Mutating a nanobody against a protein tyrosine phosphatase

The target is a protein tyrosine phosphatase, or possibly one domain of it: MIKILFICHGNICRSPMAEFVLKDMVKTKNIQDQFFIASAATSTEEIGNPVHYGTRDKLAHYGISVAGKTAVRMKKQDYEAYDYLIGMDSANIRNMLRITGGDPSHKIYKLLEFAGSARDIADPWYTGNFDATYEDIVEGCEALLQGLQSTPPSPCKTKKPDEKEKKLPHSKSKN

The starting binder is a nanobody (VHH): DVQLVESGGGLVQPGGSLRLSCAASESIDDSFTMAWYRQGPGEQRELVAVIYSEDIIDYADSVKGRFTISRDNAKNMVYLLMSNLRPEDTAVYYCNRGPFGPWGQGTQVTVSS

The two are predicted to dock like this:
């Protein structure tokens, strides 16, 4: 099982869009059982709020529901819980490193790096352009999934002596 | 598509210094994440240093204060300056771009008296 956490500033526009786009992609391929996909924020500003209507409406156009998702904060323990921690822009990377205290297993990336680009994905909260953000997120998610299916990703692994059966930290958030 | 070639390895005494170079066949501008890894005898490959976009940098704890990663975008080069070398730094060093490769062939660093 590959565990993926998408991160943006507020967890209402970009990272929920990426979460549900990738969830839809793996479901369409009937490989959803191989993945655990979630999203979180680097800030506290939107915690508890639903997905932004611009993201919700954009995804609804493609038959993708975001019902039940609320914004949650990324936590330090997420570094050990996930295989990939994927931000949308360079500010997300900087803030993720601050939260985790480093990246010794090299799990932290910007989404478009998987597509061979280091461009930032613009925050549609400020641009108003959910179409452009969607196109970038689809490009990144397609490349991420293609790479995960073709190439072993992890250069640094640690074996855990005991696997806990409890749910992951960001399966759902209240507050 | 991108080819990476490491160089600058060699035999050095403990306490010595080396500068490793990674030459890229295509642009590796400051927007790409570049990293150095190493693999010692019988060990798994481990991260040594990473330089993210906007020159955000992180180091493995074992090399903090002794190693410095940098890049020269005009020359498509990434460097690893290694100082105060120890026998446990003996490894093949690899540079890498992106989460799925490519990888270079590596350059051997041997720290021995």
């Amino acid at each position: 099982m590959i565990k993926i956490l998408f991160i943006c500033h507020g967890n209402i526009c970009r990272s929920p869009m990426a979460e549900f786009v990738l969830k839809d992609m793996v479901k369409t391929k009937n490989i959803q059982d191989q993945f655990f996909i979630a999203s979180a924020a680097t800030s506290t500003e939107e915690i508890g709020n639903p997905v932004h209507y611009g993201t919700r409406d954009k995804l609804a156009h493609y038959g993708i529901s975001v019902a039940g998702k609320t914004a949650v904060r990324m936590k330090k323990q997420d570094y050990e819980a996930y295989d990939y921690l994927i931000g949308m822009d360079s500010a997300n990377i900087r803030n993720m490193l601050r939260i985790t205290g480093g990246d010794p297993s090299h799990k932290i990336y910007k989404l478009l790096e998987f597509a061979g680009s280091a461009r930032d994905i613009a925050d549609p909260w400020y641009t108003g352009n959910f179409d452009a953000t969607y196109e970038d997120i689809v490009e990144g998610c397609e490349a991420l999934l293609q790479g995960l299916q073709s190439t072993p990703p992890s250069p640094c692994k640690t074996k855990k002596p005991d696997e806990k059966e409890k749910k992951l930290p960001h399966s759902k958030s209240k507050n | 598509d991108v080819q990476l070639v490491e160089s600058g390895g060699g035999l050095v005494q403990p306490g010595g210094s080396l500068r490793l170079s990674c030459a890229a066949s295509e642009s590796i501008d400051d927007s790409f994440t570049m990293a150095w890894y190493r693999q010692g005898p019988g060990e798994q490959r481990e991260l040594v240093a990473v330089i993210y976009s906007e020159d955000i940098i992180d180091y493995a704890d074992s090399v903090k204060g002794r190693f410095t990663i940098s890049r020269d975008n005009a020359k498509n080069m990434v460097y690893l300056l290694m100082s105060n070398l120890r026998p446990e730094d003996t490894a093949v060093y690899y540079c890498n771009r992106g989460p799925f490769g490519p990888w270079g062939q590596g350059t051997q660093v041997t720290v021995s008296s």

Residues are numbered sequentially along each chain, without an antibody numbering scheme. All structures here come from a model, and every effect on binding is predicted by scoring those interfaces, with nothing measured.

The site spans several helices, strands and loops of the target. The nanobody's CDR2 lies against a helix bearing Ser90, Ile93, Arg94 and Leu97, and reaches the loop around Asp103. CDR3 meets a largely nonpolar patch that includes target Tyr109, Phe114, Gly147 and Leu148. CDR1 sits by the target stretch from Glu113 to Ala118, while the framework touches target Pro104 and His106. Each step mutates the parent sequence, meaning the best design so far, and is judged against it.

Step 1. Tyr52→Leu, in CDR2, has a strongly negative predicted effect. In the parent sequence, the tyrosine ring rests on target Ile93 and Leu97 and the residue hydrogen bonds to target Asp103, so one side chain serves both a greasy surface and an acid. Leucine is shorter and has no hydroxyl. The model cannot place the variant with confidence, so there are no new contacts to read, and the mutation is dropped.

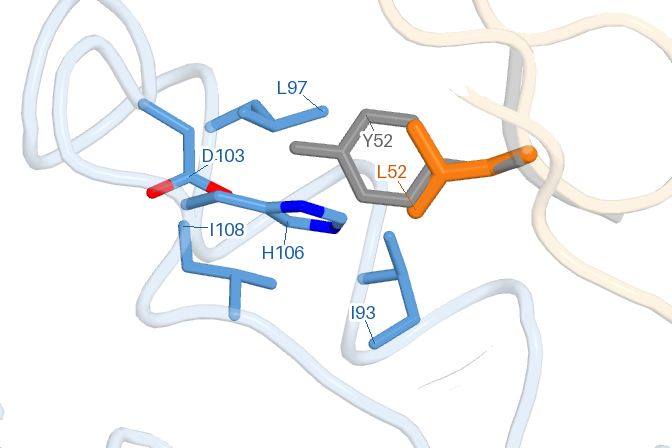
Tyr52→Leu laid onto the parent's pose near target Ile93, Leu97 and Asp103, with the old side chain in gray, the new one in orange and target residues in blue. Dashes in these pictures mark polar contacts in a single prediction; the discussion ignores those that don't recur across predictions.

Step 2. Phe100→Tyr, in CDR3, is predicted to stabilize the complex. Phenylalanine lies against target Phe114, Gly147, Leu148 and Thr151. Tyrosine keeps the packing on Phe114 and Gly147, adds Leu144, and hydrogen bonds to the backbone of Leu144 and Leu148. The gain probably comes from keeping the ring while giving the helix backbone a polar partner. Tyr100 joins the parent sequence.

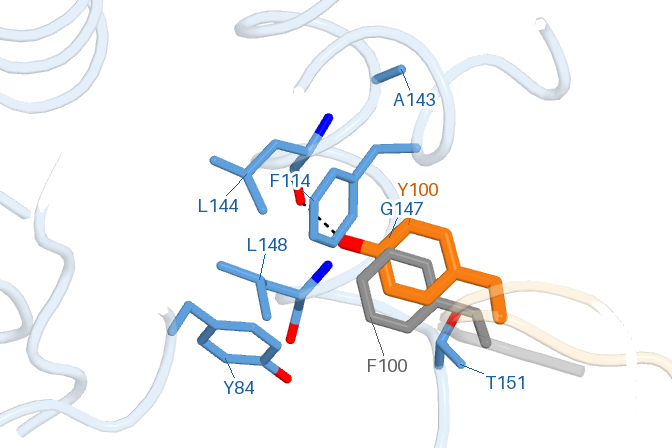
Phe100→Tyr among target Phe114, Leu144, Gly147 and Leu148.

Step 3. The pair Ile56→Leu/Tyr100→Ser is far inferior by the score. In CDR2, Leu56 keeps isoleucine's contact with target Arg94 and adds Leu97. In CDR3, the small Ser100 touches target Phe114 and hydrogen bonds to its backbone, but no longer reaches Leu144, Gly147 or Leu148. The nanobody shifts, bringing its Trp103 against target Pro153. Losing the ring is the likelier cause, although the two mutations cannot be separated here. Neither is kept.

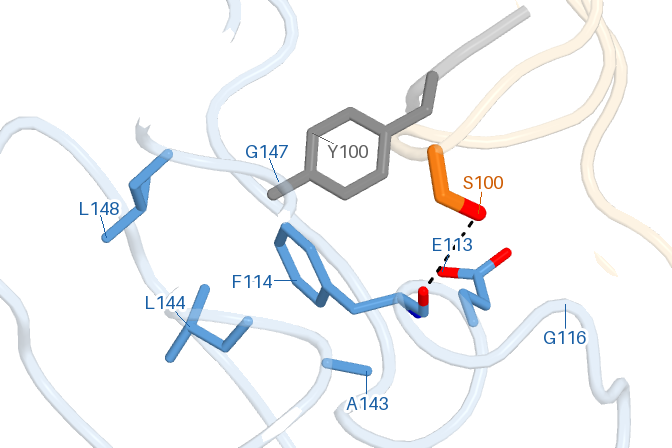
Tyr100→Ser beside target Phe114, Leu144, Gly147 and Leu148.

Step 4. With Pro99→Met in CDR3, the nanobody is much less likely to bind, by the model. Proline packs against target Tyr109, Glu113 and Phe114, and methionine retains the two aromatic partners but loses Glu113. The pose also moves: binder Tyr100 loses its hold on target Leu144, and binder Phe32 leaves target Ala118. This suggests that proline's rigid backbone helps aim the neighboring ring, something a flexible side chain cannot do. Pro99 stays.

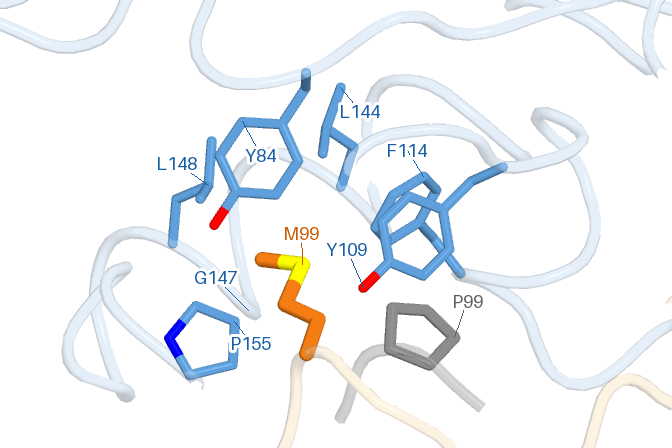
Pro99→Met near target Tyr84, Tyr109 and Phe114.

Step 5. Tyr100→Leu is predicted to destabilize the complex greatly. Leucine still touches target Phe114 and Gly147, but gives up the packing on Leu144 and the backbone hydrogen bonds. New contacts elsewhere, including binder Tyr52 on target Ile108 and binder Phe32 on target Gly116, do not make up the difference. Being hydrophobic seems insufficient at position 100, where a broad, flat ring covers more of the patch. The parent sequence keeps Tyr100.

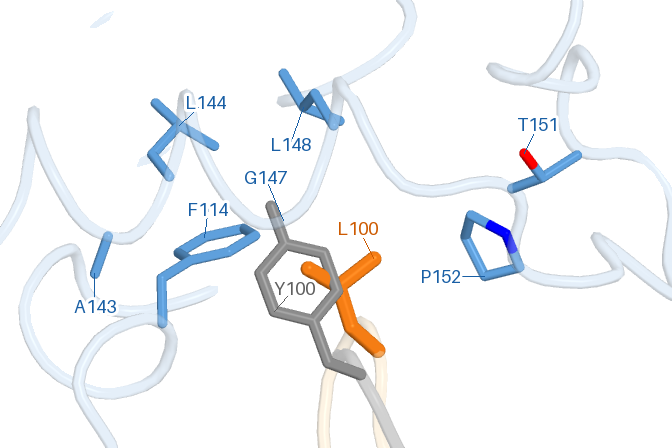
Tyr100→Leu against target Phe114, Leu144 and Gly147.

Step 6. Tyr52→Leu, now made in the Tyr100 background, is far inferior by the score. This time the variant has a pose to inspect. Leucine holds on to target Ile93 but loses Leu97 and the hydrogen bond to Asp103. The nanobody shifts, and CDR1 rearranges its contacts around target Gly116 and Ala118. Together with step 1, this points to a need for tyrosine's reach, its hydroxyl or both, and Tyr52 is retained.

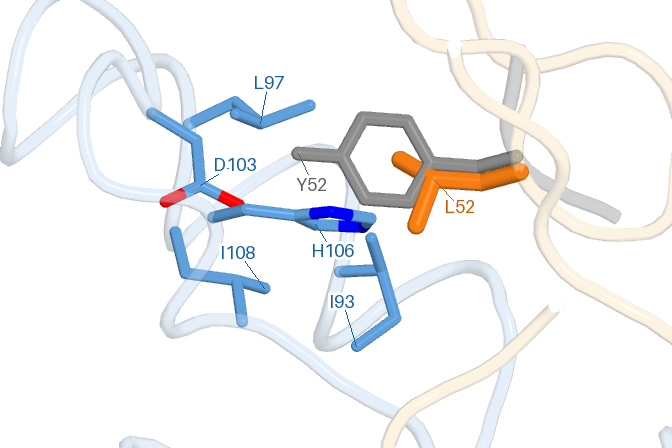
Tyr52→Leu next to target Ile93, Leu97, Asp103 and Ile108.

Step 7. For Tyr100→Gln, the predicted effect is negative and large. Glutamine could in principle form hydrogen bonds as tyrosine does, yet it only packs on target Phe114, losing Leu144, Gly147 and Leu148. The pose shifts, and binder Phe32 trades target Ala118 for Gly116. A polar tip without a ring appears to suit this patch no better than leucine's aliphatic side chain. The mutation is discarded.

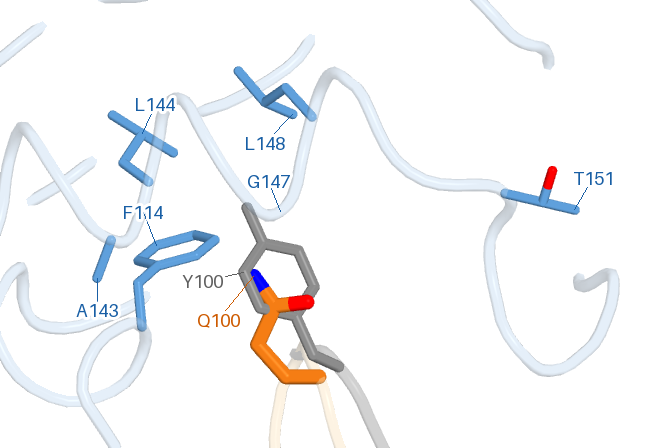
Tyr100→Gln near target Phe114, Leu144 and Leu148.

Step 8. Tyr52→Gly/Asp55→Glu makes binding far less likely, by the model. No reliable pose emerges for this CDR2 variant. Glycine removes the whole side chain that spans target Ile93, Leu97 and Asp103, whereas Asp55 has no consistent target contact in this parent and glutamate preserves its charge. The earlier results at position 52 make glycine the main suspect, though it is not tested alone. The parent sequence is unchanged.

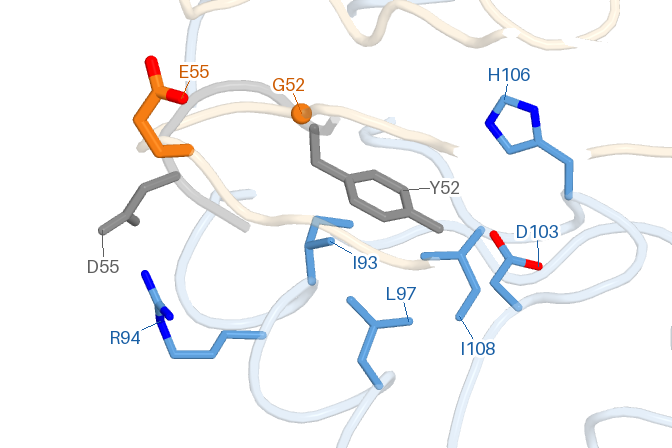
Tyr52→Gly/Asp55→Glu laid onto the parent's pose, with target Ile93, Arg94, Leu97 and Asp103.

Step 9. Phe32→Leu/Asp58→Tyr is superior by the score. In CDR1, Phe32 touches only target Ala118, while Leu32 settles along Glu113, Gly116, Ser117 and Ala118. In CDR2, Tyr58 gives up aspartate's hydrogen bond to the backbone of target Asp103 and lies across Gly102, Asp103 and Pro104. Leucine may fit its loop more closely, and tyrosine offers more surface while removing a negative charge next to a target acid.

The pose adjusts as well. Binder Asp29 reaches target Ala118, Thr33 gains a backbone hydrogen bond to target Glu113, and Tyr52 meets target Ile108, while binder Ser53 loses its bond to target Ser90. The credit cannot be divided between the mutations, and both enter the parent sequence.

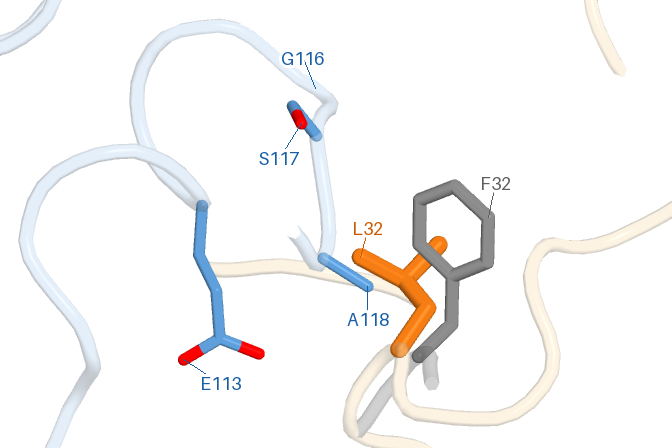
Phe32→Leu along target Glu113, Gly116, Ser117 and Ala118.

Step 10. Asp55→Pro, in CDR2, is predicted to destabilize the complex. In the current parent, Asp55 forms a salt bridge with target Arg94, and proline makes no lasting contact in its place. The lost charge pair is a plausible cause, and proline may also constrain the loop unfavorably. Asp55 remains.

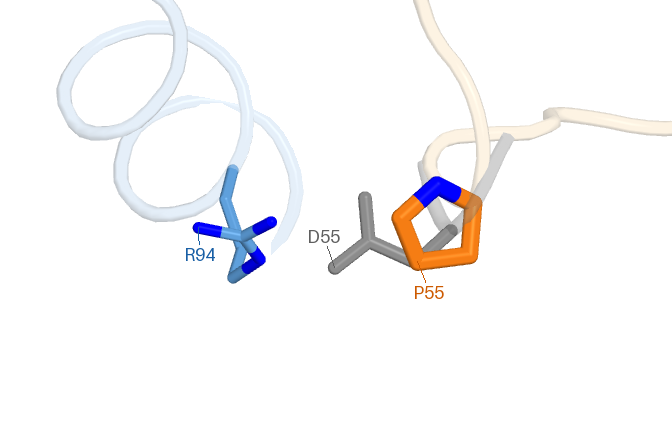
Asp55→Pro near target Arg94.

Step 11. The predicted effect of Tyr52→Val/Ile56→Trp is sharply negative. The parent's Tyr52 contacts target Ile93, Leu97, Asp103 and Ile108, and its Ile56 rests on target Ser90 and Arg94. The variant yields no trustworthy pose. Valine is probably too short to stand in for tyrosine, and tryptophan may crowd the helix, but this pair cannot show whether tryptophan alone would be tolerated. Both mutations are dropped.

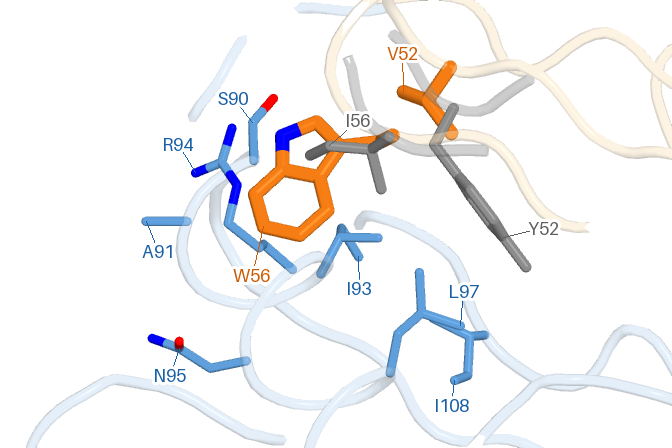
Tyr52→Val/Ile56→Trp laid onto the parent's pose beside target Ser90, Ile93, Arg94, Leu97 and Ile108.

Step 12. Glu54→Lys, in CDR2, is about neutral by the score. Neither side chain makes a steady contact with the target in this background, although the pose moves. Even a charge reversal can evidently matter little when the residue is not engaged. With no gain, the parent sequence keeps Glu54.

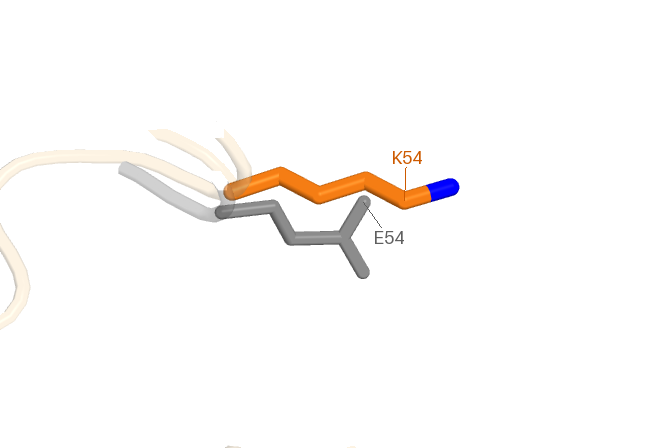
Glu54→Lys, with no target residue close enough to be drawn.

Step 13. Ser31→Arg/Tyr100→Phe makes the nanobody more likely to bind, by the model. In CDR1, serine only grazes target Ala118, and arginine only grazes Glu113 and Ala118. Phe100 gives up the backbone hydrogen bonds but packs across target Phe114, Leu144, Gly147, Leu148 and Thr151. As the pose shifts, binder Ser53 hydrogen bonds to target Ser90 and Lys110, binder Glu54 meets Ser90, and binder Pro99 leaves target Glu113.

This reverses the mutation from step 2, but in a different background and alongside another change, so it does not show that phenylalanine beats tyrosine. Arginine might benefit from the nearby acid, though its faint contacts do not establish that. Both mutations are carried forward.

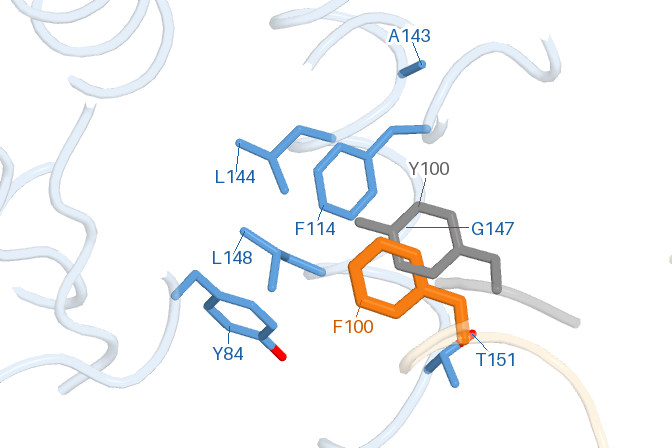
Tyr100→Phe among target Phe114, Leu144, Gly147, Leu148 and Thr151.

Step 14. Gly98→Arg, in CDR3, is inferior by the score. Both residues merely brush target Tyr109, so the contacts do not explain the decline. Glycine may allow a backbone shape that the loop needs just ahead of Pro99. The parent sequence keeps it.

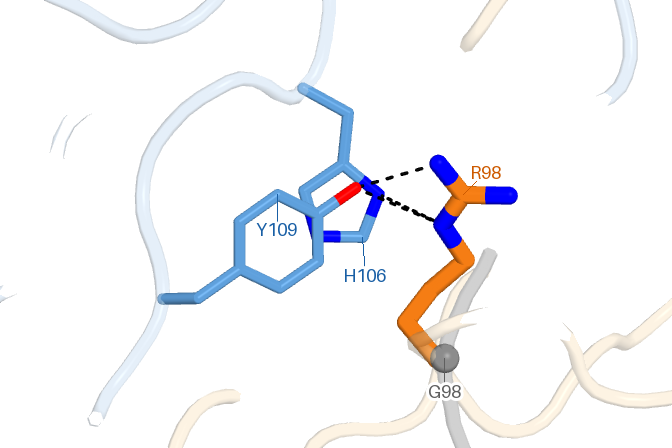
Gly98→Arg near target His106 and Tyr109.

Step 15. Glu54→Asp/Ile56→Ala is predicted to leave the stability of the complex essentially unchanged. Glu54 touches target Ser90 but sits near the like-charged Asp120, whereas Asp54 keeps Ser90 and forms a salt bridge with target Arg94. Ala56 surrenders isoleucine's packing on target Ser90, Ile93 and Arg94 and scarcely reaches Leu97. Binder Tyr52 also loses target Ile108. Better electrostatics may be offsetting poorer packing, and the pair is not adopted.

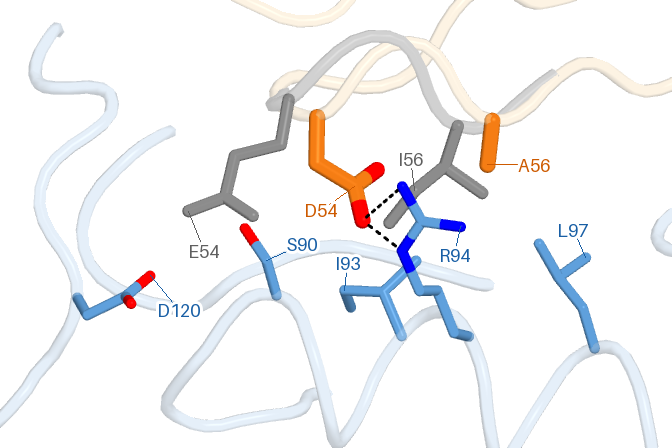
Glu54→Asp/Ile56→Ala beside target Ser90, Ile93, Arg94, Leu97 and Asp120.

Step 16. Leu32→Phe/Pro99→Arg has a negative predicted effect. Phe32 keeps target Gly116, Ser117 and Ala118 but loses Glu113, and binder Thr33 loses its backbone hydrogen bond to that residue. Arg99 leaves target Phe114, keeps Tyr84 and Tyr109, reaches Pro153 and Ser154, and hydrogen bonds to Tyr84 and the backbone of Pro152. These new contacts apparently fail to repay the losses around Glu113 and Phe114. Either mutation could be responsible, and neither is kept.

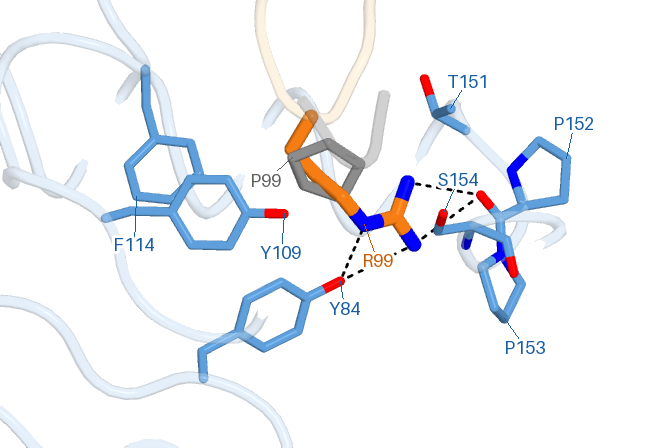
Pro99→Arg among target Tyr84, Tyr109, Phe114, Pro152, Pro153 and Ser154.

Step 17. With Asp29→Pro/Ser53→Ala, the nanobody is about as likely to bind as its parent, by the model. In CDR1, Asp29 touches target Ala118 and hydrogen bonds to its backbone, while proline has no stable contact. In CDR2, alanine gives up Ser53's hydrogen bonds to target Ser90 and Lys110 and sits only loosely near them. Such bonds may be worth little because water can replace them, though opposing effects could also cancel. The parent sequence stands.

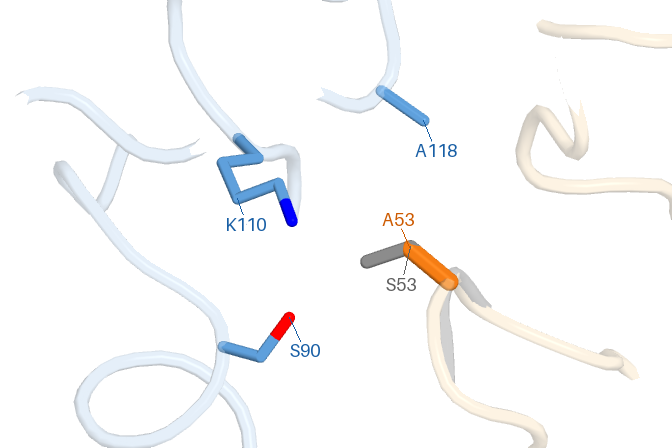
Ser53→Ala near target Ser90, Lys110 and Ala118.

The best design overall is the one from step 13: DVQLVESGGGLVQPGGSLRLSCAASESIDDRLTMAWYRQGPGEQRELVAVIYSEDIIYYADSVKGRFTISRDNAKNMVYLLMSNLRPEDTAVYYCNRGPFGPWGQGTQVTVSS

It differs from the start by Ser31→Arg/Phe32→Leu/Asp58→Tyr, with position 100 back at phenylalanine. It is far superior to the starting nanobody by the score, and its interface is predicted with confidence.

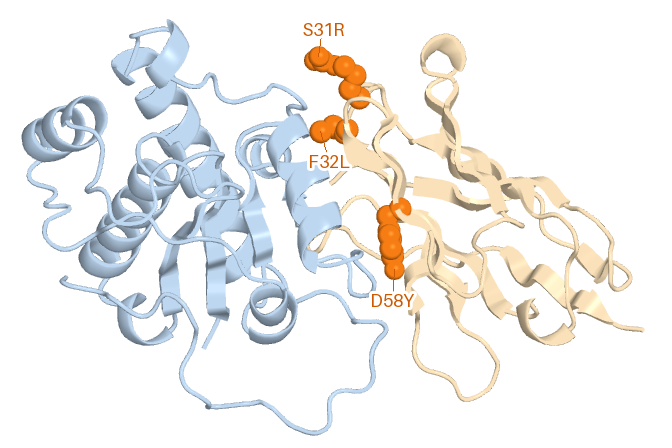
The whole final complex, with the target in pale blue, the binder in pale orange and the side chains that differ from the start as orange spheres.

For this target, the predictions favor a binder anchored by two aromatic residues. Position 52 wants tyrosine, which packs on target Ile93, Leu97 and Ile108 while hydrogen bonding to Asp103. Position 100 wants phenylalanine or tyrosine on the patch from target Phe114 to the Leu144–Leu148 helix, preceded by Gly98 and Pro99. Around these anchors, the model prefers Leu32 together with Tyr58, each lying along a target loop, and Asp55 over proline near target Arg94. Arg31 comes with the best design, but its own contribution is unresolved. Framework Tyr37 and Leu47, which meet target His106, and Thr33, which bonds to target Glu113, remain untested.

Binder position 54 appears tolerant, as do 29 and 53 when changed together, and Ala56 is tolerated alongside Asp54. The predictions argue against small or aliphatic residues at 52, nonaromatic residues at 100, and long side chains in place of Gly98 or Pro99, even where the replacement brings new contacts.